# Designing an antibody Fv against Rickettsiaceae holo-ACP synthase

This site on holo-ACP synthase from Rickettsiaceae mixes opposite charges with exposed hydrophobic side chains. Lysines and acidic residues share one helix, with leucines and aromatic rings around them, so a binder has to cover nonpolar surface without burying a charge unpaired.

The target sequence is: MQNLPSLIVGIGTDIVQIPRIEKLYAKFGEQFLLRNYHELEIKDFWKLTKEKHCLFLAKRFAAKEAISKAFGLGIGAKMSFKEIAIFNDLRGAPSAKIFNKTASYLDNYSIYISLSDDYPVAIAFALVTKIGSLHELPPFGKF

The starting Fv is: VH: QVQLVQSGAEVKKPGASVKVSCKAFGYTITEYDMHWVRQAPGQGLEWVGWIGGEDGKTNYAQKFQGRVTMTRDTSISTAYMELSRLRSDDTAVYYCARLLDLPDLENIWGQGTMVTVSS VL: DIQMTQSPSSVSASVGDRVTIACRASESVFKLLNWYQQRPGKAPQLLIYAASYLASGVPSRFSGSGSGTDFTLTINSLQPEDFATYYCQQERYPPITFGGGTKLEIK

Structure prediction before any mutation:
């Protein structure tokens, strides 16, 4: 079997003011969570101490904005934030998974994210790639 | 391929302690929380507590606080639940379980360990 | 603690029937509600997570719905292997709590 190259589909970045997220959560409470966060993210959120809540929400909100921009620029896809789960992988790195039954074509894309924060700001960067569907590559040394 | 294998059945007298082991295959036990759930004969499921995967911190149901200790030995990929000052109403099957979570979205239970407390 | 109340406690049905099992939480658990199947002498197996997501390998005749305090497991067109006990379970707050179970028996 031949390896298929990954193609860059899009990039996105977003900056979020943490106090903005704090105000939204204070105003809308649990409805803000249900509208913008996946159930598995809400499960992680409840494990945190209260002082960590707004940073958790802000970083993930920025990540979802960045991911949406990366897909929108690349393939024009629209995404609901609650369908995107941001989590730490087994190495502790931020990662994303999309839960959308009607958009199973998204399974062909890989999402890479980087998150950073320095109060009052959280920032996210997203890179979307697609496993290449190039025709067979020539065998090595055949020229 | 992920599998949890528990120690064998135990018979104990009231007042004694029991320590049930749960050996994990196919993953590293610090990657996920480990839960313990018991089921008395003919009864429903009752959560005993968990030990946190990354941080090793424990959370016990209030009913068991002060009588249960959950530990692990990562060098042999094994979690433990020890229950002390046993009573006849502690007679149950005790399960270890890795409940569904990201990233792999799997839910894995051990086969269960019957603990019988009788005089 | 969040109490989980299941109804009915048992139900008799025939192969091919549609069965609905209810679960009520004493306070909101959002959609952090799971459903398990348990056969006699076996460990529980996950059917539904997050109220409505089908666990891997679970047949599509199983479905879950609900949010907040009221949840439903539905089994369409019962098969012989579906005769078992079913439990709901919340995971919003520890202690993790289960419903009392619903035993599904062949008529």
């Amino acid at each position: 079997m031949q390896n298929l190259p990954s193609l860059i589909v899009g990039i996105g970045t977003d900056i979020v003011q943490i106090p903005r997220i704090e105000k939204l959560y204070a105003k809308f409470g649990e409805q803000f969570l249900l509208r913008n966060y996946h159930e598995l993210e809400i499960k992680d959120f409840w494990k945190l101490t209260k002082e960590k809540h707004c940073l958790f929400l802000a970083k993930r909100f920025a990540a979802k904005e960045a991911i949406s921009k990366a897909f929108g620029l690349g393939i024009g896809a629209k995404m609901s934030f609650k369908e995107i789960a941001i989590f730490n992988d087994l190495r502790g790195a931020p990662s994303a998974k999309i839960f959308n039954k009607t958009a199973s074509y998204l399974d062909n894309y890989s999402i890479y994210i980087s998150l950073s924060d320095d109060y009052p700001v959280a920032i996210a960067f997203a890179l979307v790639t697609k496993i290449g569907s190039l025709h067979e590559l020539p065998p090595f040394g055949k020229f | 391929q992920v599998q949890l294998v528990q120690s064998g059945a135990e018979v104990k007298k009231p007042g004694a302690s029991v320590k049930v082991s749960c050996k994990a295959f196919g993953y590293t036990i610090t990657e996920y929380d480990m839960h313990w759930v018991r089921q008395a004969p003919g009864q429903g499921l009752e959560w005993v507590g968990w030990i946190g995967g990354e941080d090793g911190k424990t959370n016990y149901a209030q009913k068991f606080q002060g009588r249960v200790t959950m530990t692990r030995d990562t060098s042999i990929s094994t979690a433990y639940m020890e229950l002390s000052r046993l009573r006849s109403d502690d007679t149950a099957v005790y399960y270890c379980a890795r409940l569904l979570d990201l990233p792999d979205l799997e839910n894995i239970w051990g086969q269960g360990t019957m603990v019988t407390v009788s005089s | 603690d969040i109490q989980m109340t299941q109804s009915p406690s048992s139900v008799s049905a025939s192969v091919g029937d549609r069965v609905t099992i209810a679960c009520r939480a004493s306070e909101s658990v959002f959609k952090l509600l799971n459903w398990y199947q348990q056969r006699p002498g076996k460990a529980p197996q996950l059917l539904i997570y997050a109220a409505s997501y089908l666990a891997s390998g679970v047949p599509s005749r199983f479905s879950g719905s609900g949010s907040g305090t009221d949840f439903t497991l539905t089994i369409n067109s019962l098969q012989p292997e579906d005769f078992a006990t079913y439990y709901c379970q919340q995971e919003r707050y520890p202690p993790i709590t289960f419903g009392g179970g619903t035993k599904l028996e062949i008529k």

Binder residues are marked HC (heavy chain) or LC (light chain), and unmarked residues belong to the target. Numbering runs sequentially along each chain and follows no antibody scheme. All structures and outcomes here are computed rather than measured, and reflect how a structure prediction model rates each variant's interface.

In the starting model, HC CDR3 lies across L40, F87, L90 and F99, while LC F30 covers L33, L34 and W46. HC D101 and LC E91 form salt bridges with K43, and HC D33 pairs with K47. Each trial makes a mutation in the template, meaning the best design so far, and is compared with it.

Trial 1. HC E31D leaves the ranking about the same. This CDR1 residue rests against L90 as either glutamate or aspartate, so the contact does not seem to need the extra methylene. The template keeps glutamate.

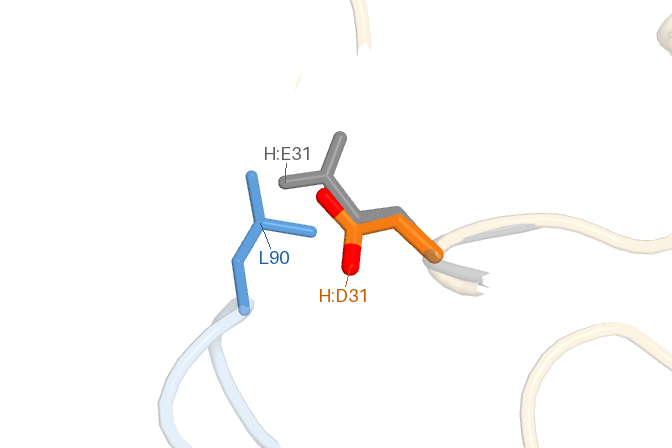
HC E31D beside L90, with the old side chain in gray, the new one in orange and the target in blue. The close-ups each come from a single predicted structure, whose polar contacts are dashed; some don't hold up in repeat predictions, and the text doesn't count them.

Trial 2. LC Y49L is predicted to bind much worse. The framework tyrosine only grazes L40 and F99, yet with leucine the model cannot place the binder reliably. Such light contact does not explain the loss, though the ring may support the neighboring loops.

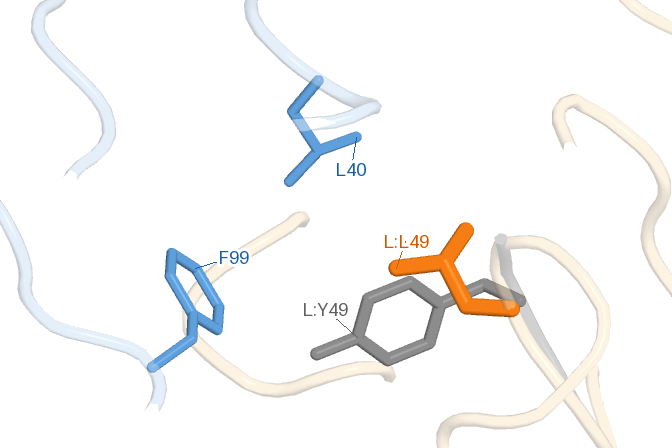
LC Y49L, overlaid on the template's pose, with L40 and F99.

Trial 3. LC R92Y ranks far lower. Arginine in this CDR3 position lies against W46, and so does tyrosine. The contacts leave the drop unexplained, but arginine's charge or flexibility may supply something an aromatic ring cannot.

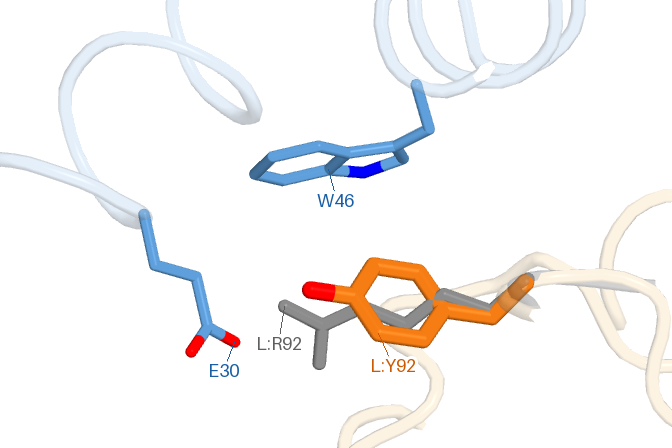
LC R92Y with E30 and W46.

Trial 4. HC D33E is computed to be roughly neutral and is not kept. The longer CDR1 acid retains the salt bridge to K47, while HC D101 loses its bridge to K43. The flexible K47 apparently accommodates either acid.

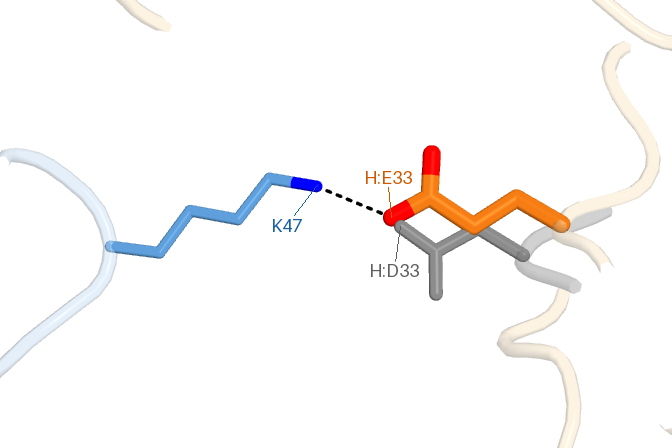
HC D33E with K47.

Trial 5. With LC Y53T, the modelled interface deteriorates sharply. The CDR2 tyrosine hydrogen-bonds to H38 and packs against H38 and F99, whereas threonine merely brushes K101. HC D101 also switches from K43 to K47. Threonine has a hydroxyl too, but probably lacks the reach and ring surface this spot requires.

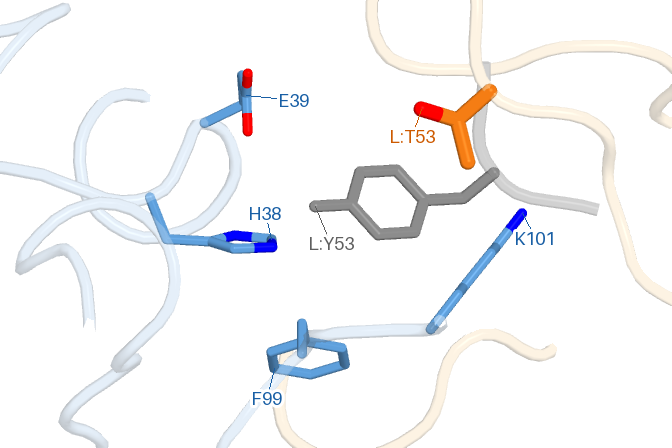
LC Y53T with H38, E39, F99 and K101.

Trial 6. HC Y32L is much less likely to bind, by the model. The CDR1 tyrosine sits against L90, and the leucine variant has no dependable docking geometry. Hydrophobicity alone seems insufficient, perhaps because the flat ring also shapes the loop.

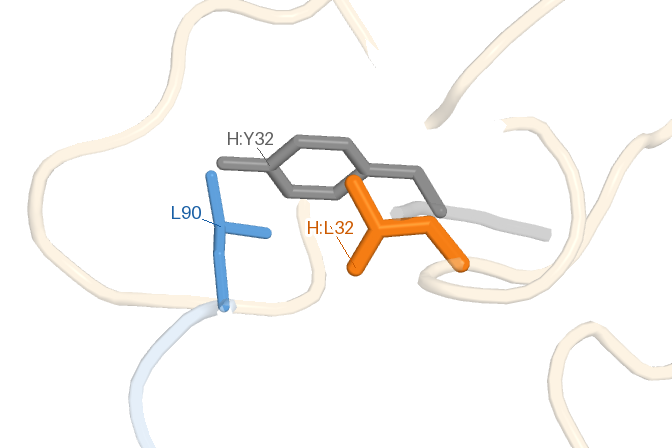
HC Y32L with L90.

Trial 7. LC R92A is computed to be strongly unfavorable. Alanine removes the long side chain that meets W46, and the binder's placement becomes uncertain. Together with trial 3, this suggests that neither a small nor an aromatic residue can stand in for arginine.

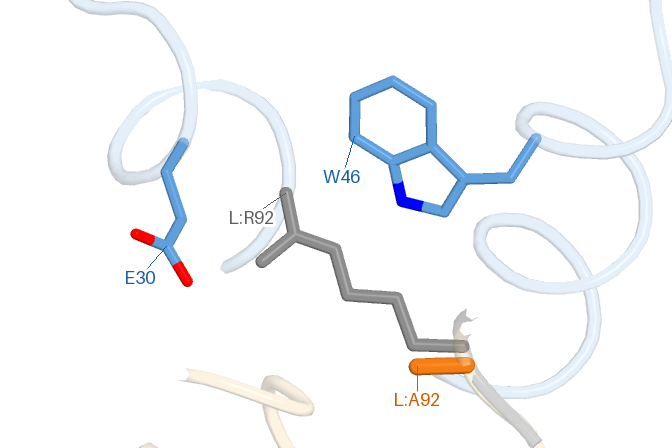
LC R92A with E30 and W46.

Trial 8. LC K31H ranks lower. Both residues contact E39 from CDR1, while elsewhere LC F30 gains I42 and HC D101 loses its salt bridge to K43. A mostly neutral histidine is plausibly a poorer neighbor for glutamate than a positive lysine.

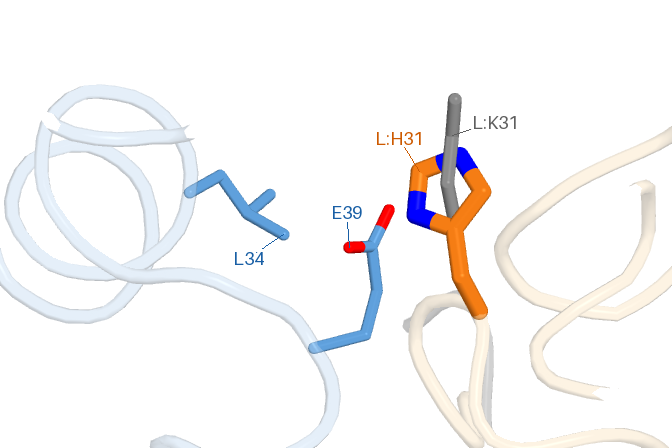
LC K31H with L34 and E39.

Trial 9. HC D33Y is predicted to bind worse. Tyrosine still touches K47, but simple packing replaces the salt bridge. Since glutamate is tolerated here, negative charge is probably what this position contributes.

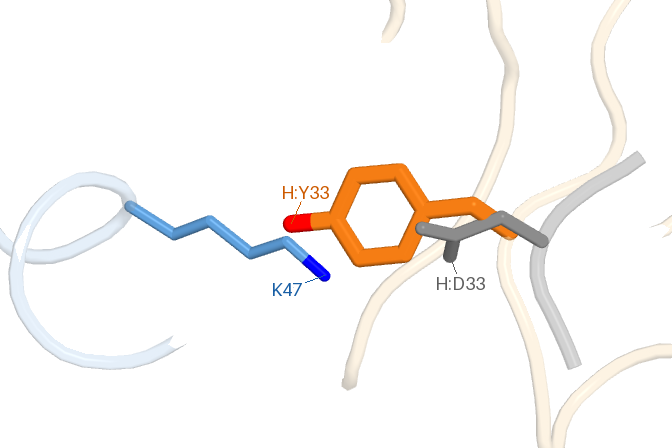
HC D33Y with K47.

Trial 10. With LC P95R, the modelled interface improves, and the variant becomes the template. Neither residue makes lasting contact with the target from this CDR3 position. Nearby, LC Y93 gains contact with K47 and LC R92 loses contact with W46. The benefit is likely indirect, with replacement of the rigid proline letting the loop settle differently.

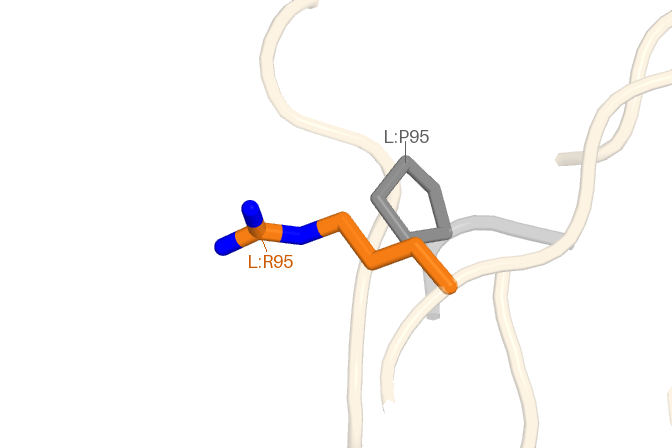
LC P95R, with no target residue close enough to be drawn.

Trial 11. HC P103E ranks about level with the template and is not carried forward. Glutamate keeps the CDR3 proline's contacts with F87 and L90. HC L102 gains packing against E41 and A85 and a backbone hydrogen bond to K97, and HC D101 no longer sits close to the like-charged D44. These apparent gains bring no net advantage, possibly because putting a charge on nonpolar surface offsets them.

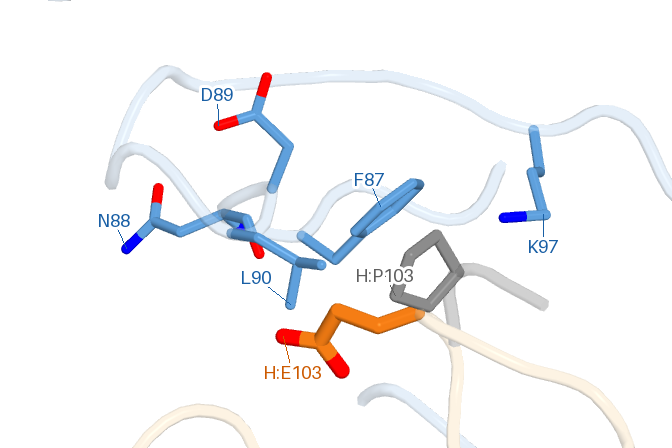
HC P103E with F87, N88, D89, L90 and K97.

Trial 12. LC A50K is far less likely to bind, by the model. The small CDR2 alanine fits against E39, and with lysine no well-defined complex emerges. Although lysine could in principle pair with that glutamate, there is probably too little room for it.

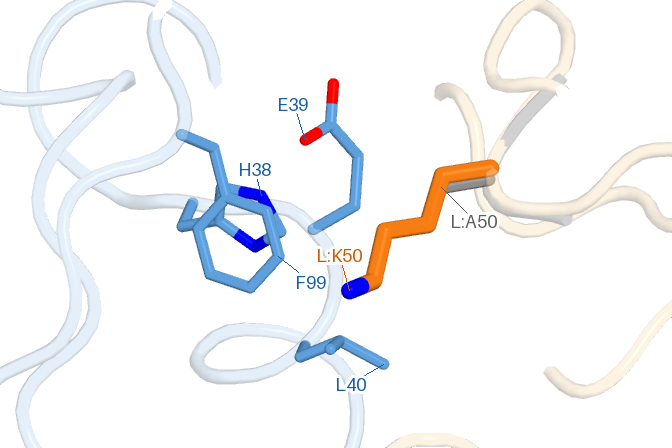
LC A50K, overlaid on the template's pose, with H38, E39, L40 and F99.

Trial 13. LC E91Q is computed to be highly unfavorable. Glutamine still lies against K43 from CDR3 but cannot form the salt bridge. The binder shifts, HC Y32 and HC P103 come away from L90, and HC L100 loses its backbone hydrogen bond to K43. Because the amide is nearly the same size as the acid, the charge appears to be what anchors the pose.

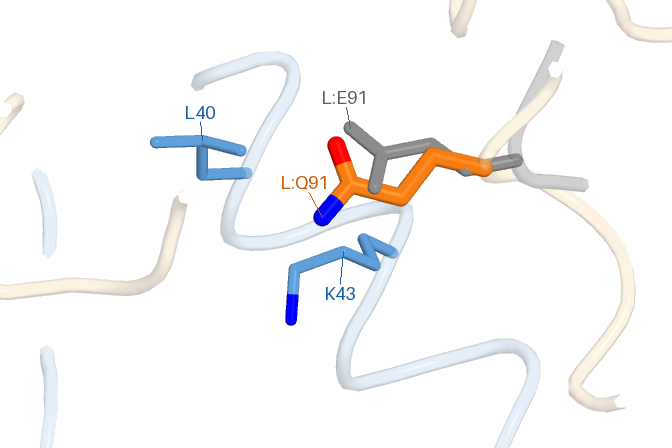
LC E91Q with L40 and K43.

Trial 14. LC E91G is predicted to bind far worse. Glycine gives up both the salt bridge and the packing against K43, and the model finds no convincing arrangement. This fits a need for an acid here, though added loop flexibility may also contribute.

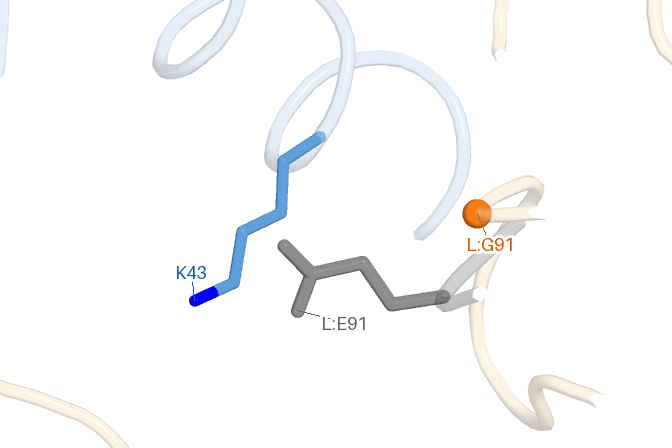
LC E91G with K43.

Trial 15. LC Y93T ranks lower. The CDR3 tyrosine covers W46 and K47, while threonine has no consistent contact with the target. LC R92 returns to W46, but that does not seem to make up for the missing ring.

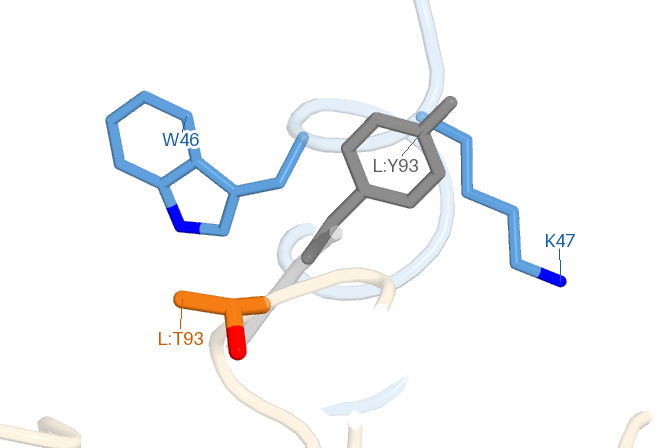
LC Y93T with W46 and K47.

Trial 16. HC L99D is predicted to bind better and becomes the template. The CDR3 leucine has no stable target contact, whereas aspartate forms salt bridges with K43 and K47. HC D101 also gains a bridge to K47, HC L105 trades K97 for L40, and LC F30 reaches I42. The lysines lie about one helical turn apart, and an acid that engages both likely accounts for the gain.

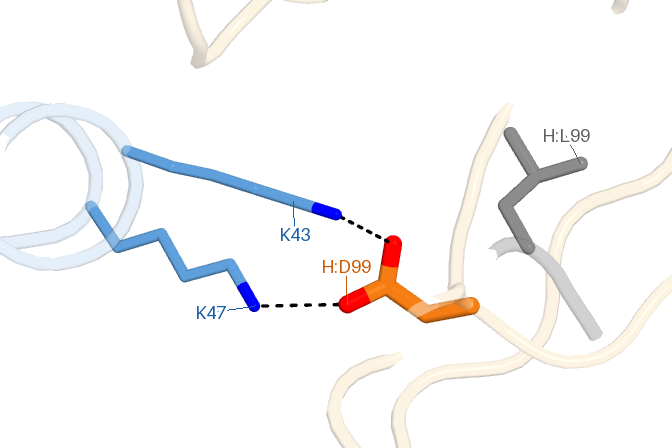
HC L99D with K43 and K47.

Trial 17. With HC P103E, now made alongside HC D99, the modelled interface deteriorates greatly. Glutamate keeps F87 but leaves L90 for D89, bringing like charges together. HC L100 loses its hydrogen bond to K43, HC D101 parts from both K47 and D44, and LC Y49 gains packing against L40. The same mutation is neutral in trial 11, so the extra acid at HC 99 may leave the loop less able to accommodate another. The template keeps proline.

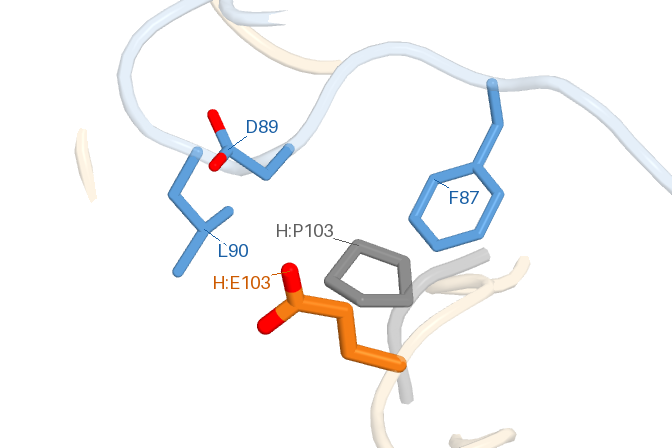
HC P103E with F87, D89 and L90.

The best design overall is that of trial 16, which carries LC P95R and HC L99D. It ranks far higher than the starting Fv, and its interface is predicted with confidence.

Its sequence is: VH: QVQLVQSGAEVKKPGASVKVSCKAFGYTITEYDMHWVRQAPGQGLEWVGWIGGEDGKTNYAQKFQGRVTMTRDTSISTAYMELSRLRSDDTAVYYCARDLDLPDLENIWGQGTMVTVSS VL: DIQMTQSPSSVSASVGDRVTIACRASESVFKLLNWYQQRPGKAPQLLIYAASYLASGVPSRFSGSGSGTDFTLTINSLQPEDFATYYCQQERYPRITFGGGTKLEIK

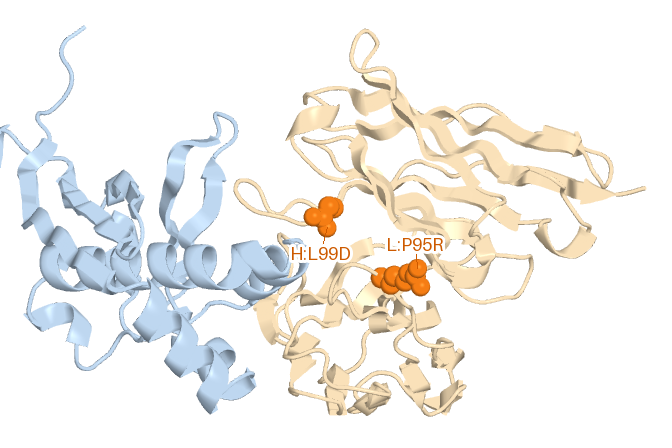
The final complex, with the target in pale blue, the binder in pale orange and the side chains that differ from the start as orange spheres.

The predictions favor a binder that meets K43 and K47 with acids at LC 91, HC 99 and HC 33, the last accepting either aspartate or glutamate. Around these they favor tyrosines: LC Y53 against H38 and F99, LC Y93 against W46 and K47, HC Y32 against L90, and LC Y49 in the framework. Beside E39 they prefer a positive LC K31 and a small LC A50. Arginine is preferred at LC 92 and LC 95, for reasons the contacts do not settle. LC F30, HC L102 and HC L105 cover hydrophobic surface in the model, but no trial tests them.

By the same predictions, the changes to avoid are neutralizing the acids at LC 91 or HC 33, replacing those tyrosines with smaller side chains, and putting a long residue at LC 50. Added negative charge is favored where it reaches the lysine pair, but not at HC 103 near D89, especially once HC D99 is present.